A binder for this site has to solve two chemical problems at once. The target, the pilus assembly protein PilZ from Rhizobium sp. Root1220, presents leucine and methionine side chains on its strands, alongside charged residues and glycine-containing turns. Nonpolar surface gains from being covered, while any polar group that gives up its water needs a new partner.

The target sequence is: MEARQTPRRRTFIGGKILLNGGASVFDCTVKDLSTGGARLSLDGALAVPSEFELLLSDGRMFHCAVKWRRLNTLGVSTLPKEGS

The starting binder, a nanobody, is: QVQLQESGGGLEQAGDSLRLSCAASGLTSGLNFIGWFRQAPGKEREFVAYILWSVGLTYYTNSVKGRFTISRDNAKNTVYLQMNSLKPEDTAVYYCARRGYYDNVLLEENYAYWGQGTQVTVSS

Predicted starting complex, target first:
């Protein structure tokens, strides 16, 4: 069922996982995004560190902590933080 | 400690090119997003482009895609904005800024460090 009012119309929201202060960048797809969490799809999800920064293609940025992992999927908490 | 100084502004004709420079000092480890913003007379300041210093990841507002290129020179601690195919609508004071907050990187309110600005005027 198309829920244009709640989830985003396009489910292929691009994201970048930023590691090591931005020295490494992994592409991902945001499968869904809620107030405090997200589900991310990417190859090599099992190797992603437990914390990282996530940059979305619309400019939003989150500090993420991994809550669970699957072969090609991460469930994360997302916390926008103040300051640098 | 973070300091930004723009240069390279001037008067150009429509269709010409101009390169702006932003000398950045005091950048630290971590995520250094450096952005260009511009403010035309009587308008609010608007986002133009950003670059993530570490890997050169860039993003552009729609009105400048394909005409403007943001880049950096690691050795000179300088960010550039190459502006091609200039239009009168590009007339503005251009500001270089470094992000200070983790929220949306396209919003000026999340940039804590600003240069003084450099004027770009494009005549028809």
């Amino acid at each position: 069922m198309e829920a244009r009012q709640t989830p985003r119309r396009r489910t292929f929201i691009g994201g970048k996982i930023l590691l090591n202060g931005g020295a490494s960048v992994f592409d991902c797809t945001v499968k869904d995004l809620s107030t405090g969490g997200a589900r991310l799809s990417l190859d090599g999800a099992l190797a992603v560190p437990s914390e990282f920064e996530l940059l979305l293609s619309d400019g939003r940025m989150f500090h993420c902590a991994v809550k669970w992992r699957r072969l090609n999927t991460l469930g994360v908490s997302t916390l926008p933080k103040e300051g640098s | 400690q973070v300091q930004l100084q723009e240069s390279g502004g001037g008067l150009e004709q429509a269709g010409d090119s101009l390169r702006l420079s932003c000398a950045a000092s005091g950048l630290t480890s971590g995520l250094n997003f450096i952005g260009w913003f511009r403010q035309a007379p009587g308008k609010e300041r608007e986002f133009v482009a950003y670059i993530l210093w570490s890997v050169g990841l860039t993003y552009y507002t729609n009105s400048v895609k394909g005409r403007f290129t943001i880049s950096r020179d690691n050795a000179k601690n300088t960010v550039y904005l190459q502006m091609n195919s200039l239009k009168p609508e590009d007339t503005a004071v251009y500001y270089c800024a470094r992000r200070g907050y983790y929220d949306n990187v396209l919003l000026e309110e999340n940039y804590a460090y600003w240069g003084q600005g450099t004027q770009v005027t494009v005549s028809s």

All structures and binding outcomes here are computed predictions, and none has been measured in an experiment. Residues are numbered sequentially along each chain, not by an antibody scheme.

## Mutant 1: V55S

Given V55S, the mutant is expected to bind the target better than the starting design. In CDR2, the binder's Val55 rests against the target's Ala23 and Val25. Serine gives up Val25, keeps Ala23 and hydrogen-bonds to the backbone of the target's Gly22. The neighbouring binder residue Ser54 adds bonds to the Gly21 and Ala23 backbone, and the binder's Leu52 reaches Gly22. A small hydroxyl probably suits this exposed backbone better than a nonpolar branch does. The change is carried forward.

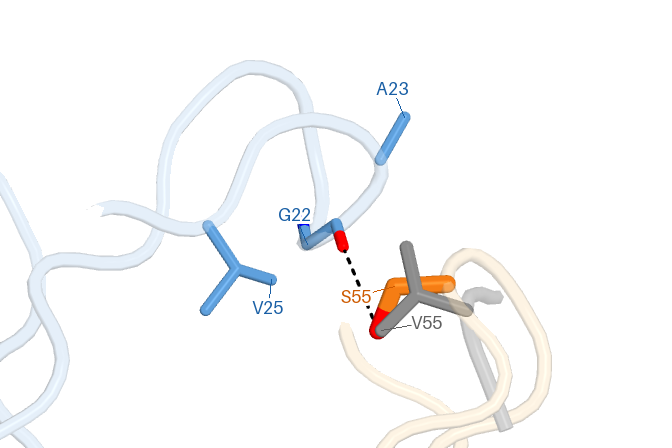
V55S near the target's Gly22, Ala23 and Val25, with the old side chain gray, the new one orange and target residues blue. Only one of the repeated predictions is pictured each time, with dashes for its possible hydrogen bonds; a bond that most other predictions lack is treated as absent in the text.

## Mutant 2: F33L and Y59N

With F33L and Y59N in place, the target is predicted to be engaged worse than by the running best. The binder's Phe33, in CDR1, covers the target's Leu55 and Met61, whereas leucine only grazes Met61. Binder position 59, in CDR2, stays marginally in contact with the target's Ser57. Other binder residues pick up contacts with Leu55 and Met61, but Ser54 loses its bonds to the target's Gly22 and Ala23. Losing the ring at 33 is a plausible cause, though the two changes cannot be separated. Neither is kept.

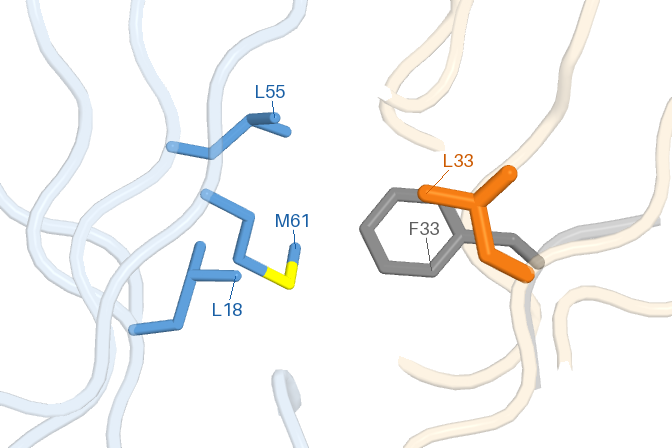
F33L beside the target's Leu18, Leu55 and Met61.

## Mutant 3: L52T

For L52T, the model predicts severely impaired binding. The binder's Leu52, in CDR2, lies against the target's Leu18 and Gly22. With threonine, the complex cannot be placed reliably, so there are no new contacts to read. The shorter, more polar side chain presumably cannot cover Leu18 as leucine does. Leu52 stays.

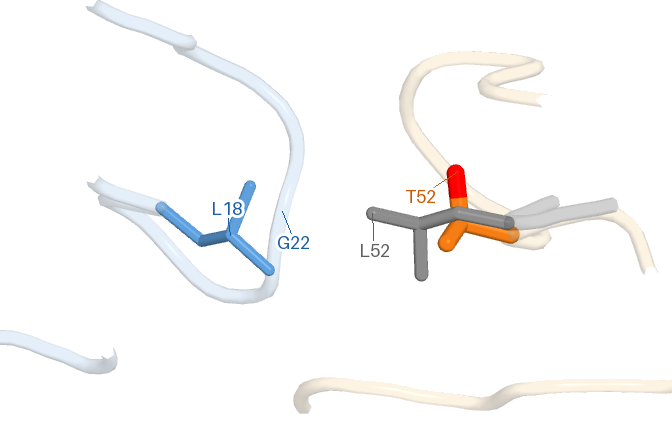
L52T with the target's Leu18 and Gly22.

## Mutant 4: N110S

Given N110S, the mutant is expected to surpass the running best in binding. Neither asparagine nor serine at this CDR3 position keeps a lasting contact with the target, so the contacts do not explain the gain. An indirect effect on the loop's shape is possible. Ser110 joins the running best.

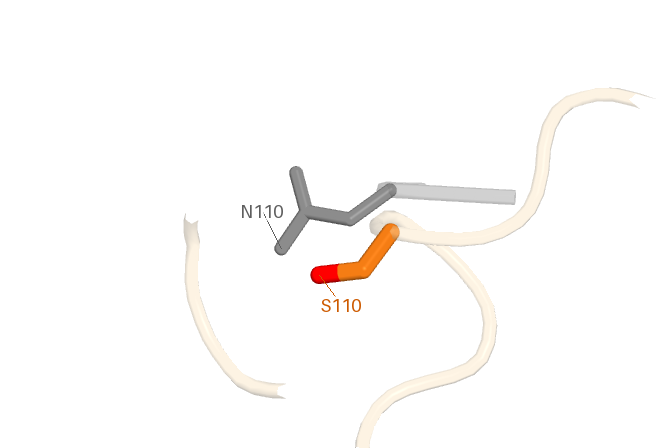
N110S, with no target residue close enough to be drawn.

## Mutant 5: Y59H

With Y59H in place, modelled binding is about as good as that of the running best. Both rings only brush the target's Ser57, which suggests that little depends on this contact. The binder keeps Tyr59.

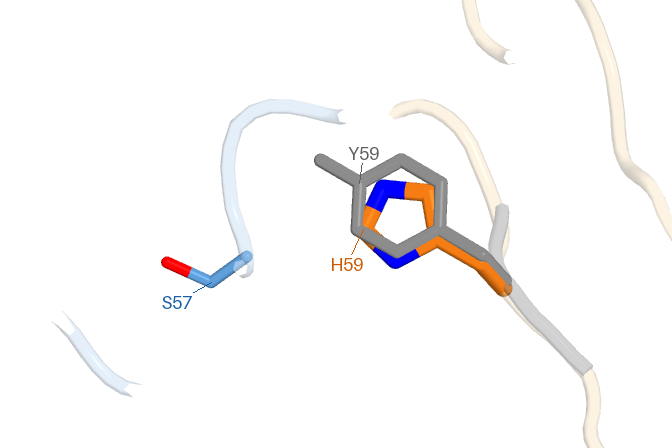
Y59H beside the target's Ser57.

## Mutant 6: R99V

The computed result for R99V is improved binding. The binder's Arg99, at the start of CDR3, grazes the target's Met61, and valine makes no persistent target contact. Elsewhere in the binder, Leu31 settles against Met61 while Val105 lets go of the target's Leu55. Removing a long, charged side chain from beside a nonpolar patch may help its neighbours fit. Val99 is carried forward.

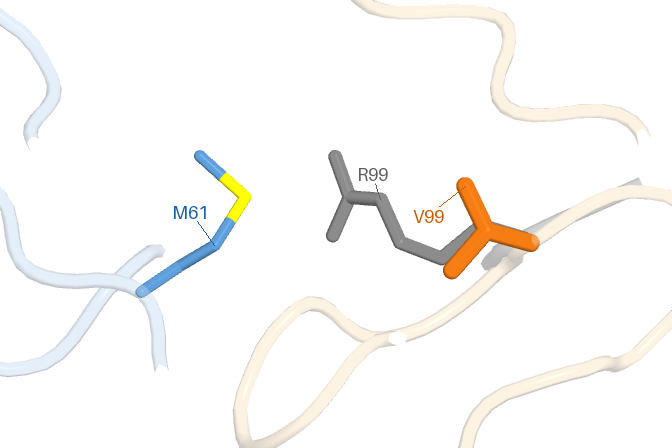
R99V near the target's Met61.

## Mutant 7: Y59H

Given Y59H again, now alongside Val99, the mutant is expected to roughly equal the running best in binding. Histidine still sits at the fringe of the target's Ser57, as tyrosine does, and the change is again set aside.

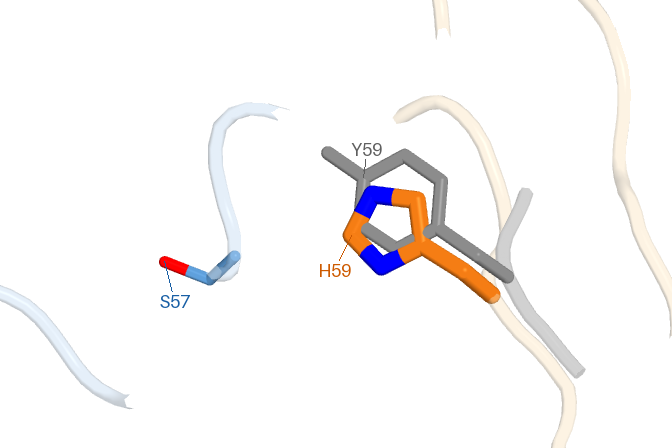
Y59H and the target's Ser57.

## Mutant 8: L31I

With L31I in place, the target is predicted to be held less well than by the running best. The binder's Leu31, in CDR1, spans the target's Leu18, Gly21, Glu53 and Met61. Isoleucine retains Gly21 and Glu53 but loses the hydrophobic partners Leu18 and Met61. Because these side chains are isomers, shape is the likely reason: isoleucine branches closer to the backbone and fills the space differently. Leu31 stays.

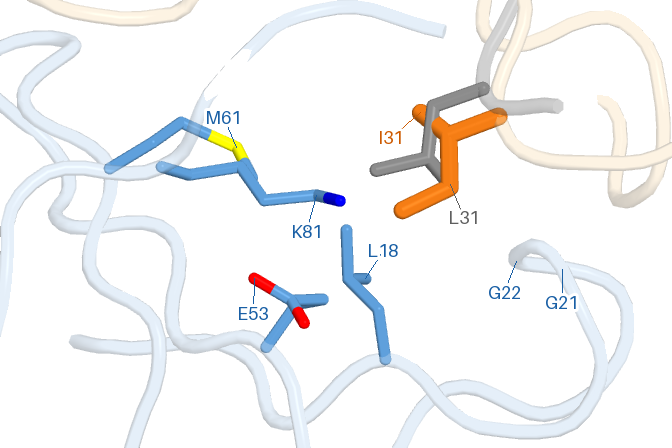
L31I among the target's Leu18, Gly21, Glu53 and Met61.

## Mutant 9: V105Y

For V105Y, the model predicts greatly weakened binding. The binder's Val105, in CDR3, fits against the target's Gly59 and Met61 and forms a backbone-to-backbone hydrogen bond with Gly59. Tyrosine preserves that bond and the Met61 contact but loses the close fit against Gly59. The binder's Leu31 also comes away from Met61, although its Tyr102 gains the target's Glu82. The ring is probably too bulky here, and Val105 is retained.

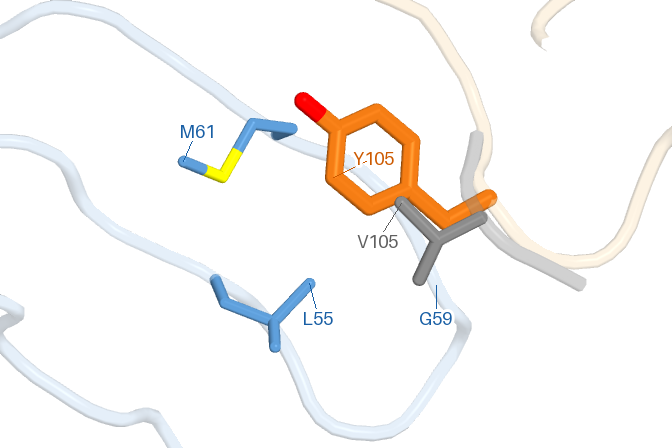
V105Y with the target's Leu55, Gly59 and Met61.

## Mutant 10: S54F and L57D

Given S54F and L57D, both in CDR2, the mutant is expected to fall far short of the running best in binding. The binder's Ser54 hydrogen-bonds to the backbone of the target's Gly21, Gly22 and Ala23; phenylalanine has no hydroxyl and simply leans on Ala23. The binder's Leu57 lies along the target's Lys16, while aspartate forms a salt bridge with it and also meets Val25. The binder's Leu31 again loses Met61.

The lost hydrogen bonds may be the main cost, but neither change is tested alone. A new salt bridge evidently does not guarantee a better prediction. Both changes are dropped.

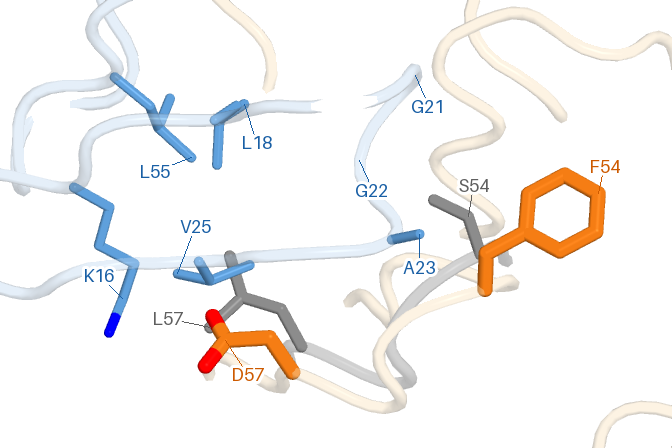
S54F and L57D near the target's Lys16, Gly21, Gly22, Ala23 and Val25.

## Mutant 11: S55D

With S55D in place, the target is predicted to be engaged far worse than by the running best. The binder's Ser55 bonds to the target's Gly22 backbone and touches Ala23, whereas aspartate loses both and contacts Val25. The binder's Leu31, Leu52 and Ser54 lose their hold on the target's Glu53, Leu18 and Ala23 backbone, respectively. Serine's advantage over valine therefore seems to require more than polarity: it is small and can donate a hydrogen bond, which a carboxylate cannot. Ser55 stays.

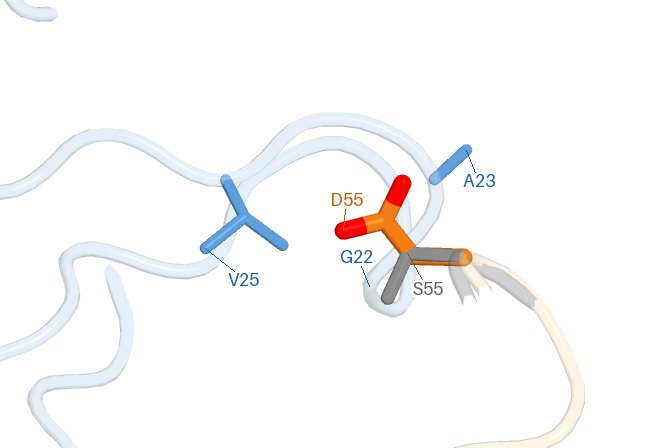
S55D beside the target's Gly22, Ala23 and Val25.

## Mutant 12: L52D

The computed result for L52D is a large loss of binding. As with threonine, no trustworthy arrangement of the complex emerges. Both replacements put a shorter, polar group where the binder's leucine meets the target's Leu18 and Gly22, which suggests a need for nonpolar bulk. Leu52 is kept.

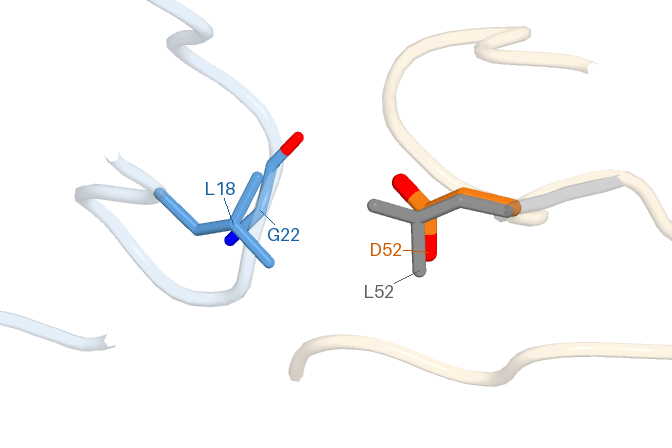
L52D, laid onto the earlier design's pose, with the target's Leu18 and Gly22.

## Mutant 13: Y59W and Y101N

Given Y59W and Y101N, the mutant is expected to bind better than the running best. Tryptophan at binder position 59 gives up tyrosine's faint contact with the target's Ser57. In CDR3, Asn101 skims the target's Gly83 just as Tyr101 does. The binder's Tyr102 gains the target's Glu82, while its Ser54 loses the bond to Ala23. These shifts do not clearly explain the gain, and neither change can take the credit alone. Both are carried forward.

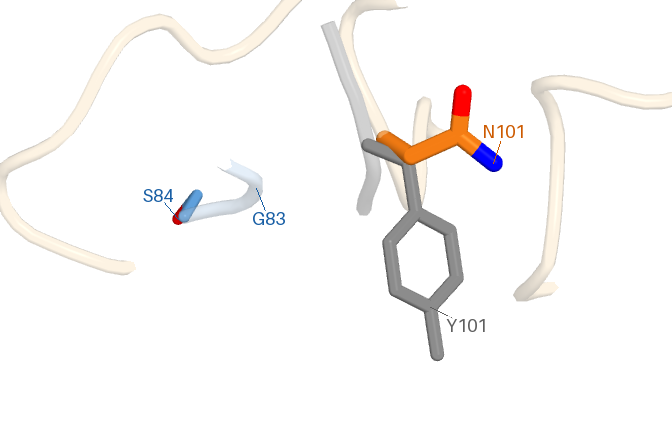
Y101N near the target's Gly83 and Ser84.

## Mutant 14: D103G

With D103G in place, modelled binding is worse than that of the running best. The binder's Asp103, in CDR3, lightly touches the target's Gly59, Arg60 and Met61. Glycine forms backbone hydrogen bonds with the target's Met61 and Lys81, and the binder's Ser54 regains its bond to Ala23, but Leu31 loses Met61. Added loop flexibility and lost packing may outweigh the new bonds. The change is not kept.

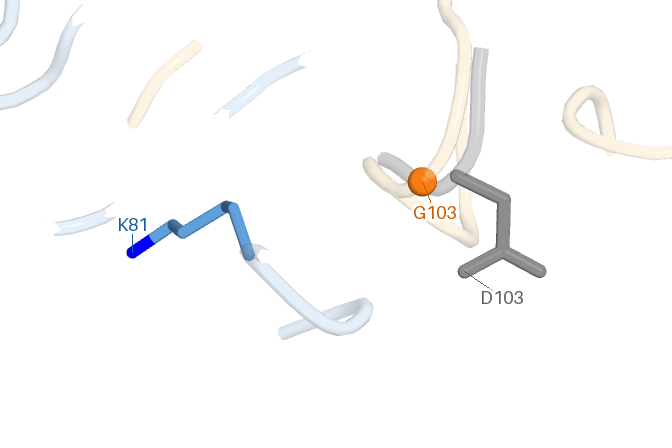
D103G near the target's Lys81.

## Mutant 15: D103Q

For D103Q, the model predicts essentially unaltered binding. Glutamine makes the same glancing contacts with the target's Gly59, Arg60 and Met61, so the negative charge appears dispensable. Asp103 remains in the running best.

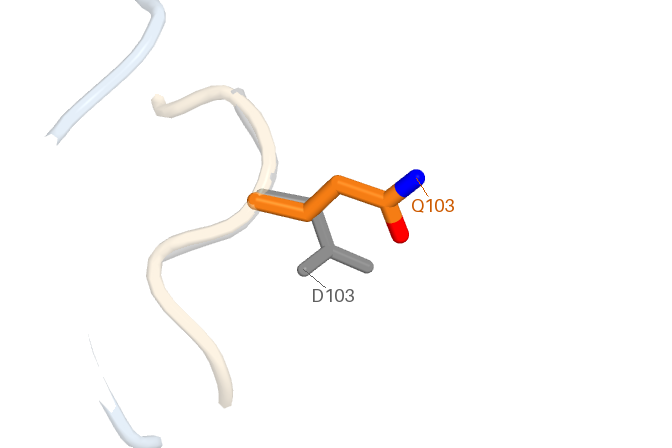
D103Q, with no target residue near enough to be drawn.

## Mutant 16: D103P

Given D103P, the mutant is expected to fall short of the running best in binding. Proline brushes the same target residues as aspartate, plus Lys81. The binder's Asn104 gains the target's Arg60 and Ser54 regains its Ala23 bond, but Leu31 loses Met61, as it does with glycine. Glycine loosens a backbone and proline constrains it, so this position may prefer the ordinary geometry that aspartate and glutamine share. The change is dropped.

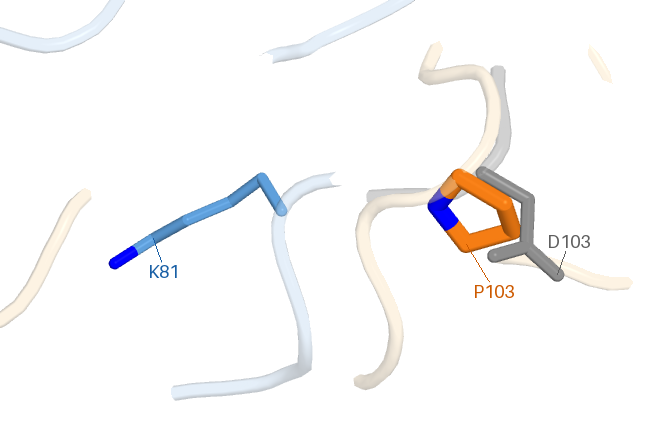
D103P near the target's Lys81.

## What this target wants from a binder

The best design overall is mutant 13, which carries V55S, Y59W, R99V, Y101N and N110S. It is predicted to bind far better than the starting design, with a confidently modelled interface.

Its sequence is: QVQLQESGGGLEQAGDSLRLSCAASGLTSGLNFIGWFRQAPGKEREFVAYILWSSGLTWYTNSVKGRFTISRDNAKNTVYLQMNSLKPEDTAVYYCARVGNYDNVLLEESYAYWGQGTQVTVSS

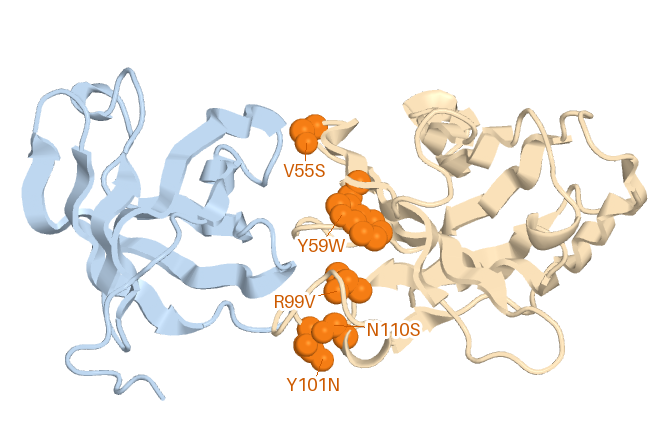
The whole final complex, with the target pale blue, the binder pale orange and the side chains that differ from the start as orange spheres.

The predictions favor closely fitted nonpolar side chains over the target's Leu18, Leu55 and Met61: leucine at binder positions 31 and 52, a compact valine at 105 and probably phenylalanine at 33. Against the target's Gly21 and Gly22 backbone they favor small hydrogen-bond donors, with serine at binder position 55 and, less certainly, at 54. The binder's Asn104 and Leu106 hold the target's Asp58–Gly59 turn, and its Tyr102 lies against Met61 and the tail from Lys81 to Ser84, though these binder residues are never varied. Positions with little direct contact also matter, with valine favored at 99 and serine at 110.

The predictions argue against short polar residues at binder position 52, isoleucine at 31, aspartate at 55, a bulky ring at 105, and glycine or proline at 103. They also caution against trading nonpolar fit around the target's Met61 for extra polar bonds.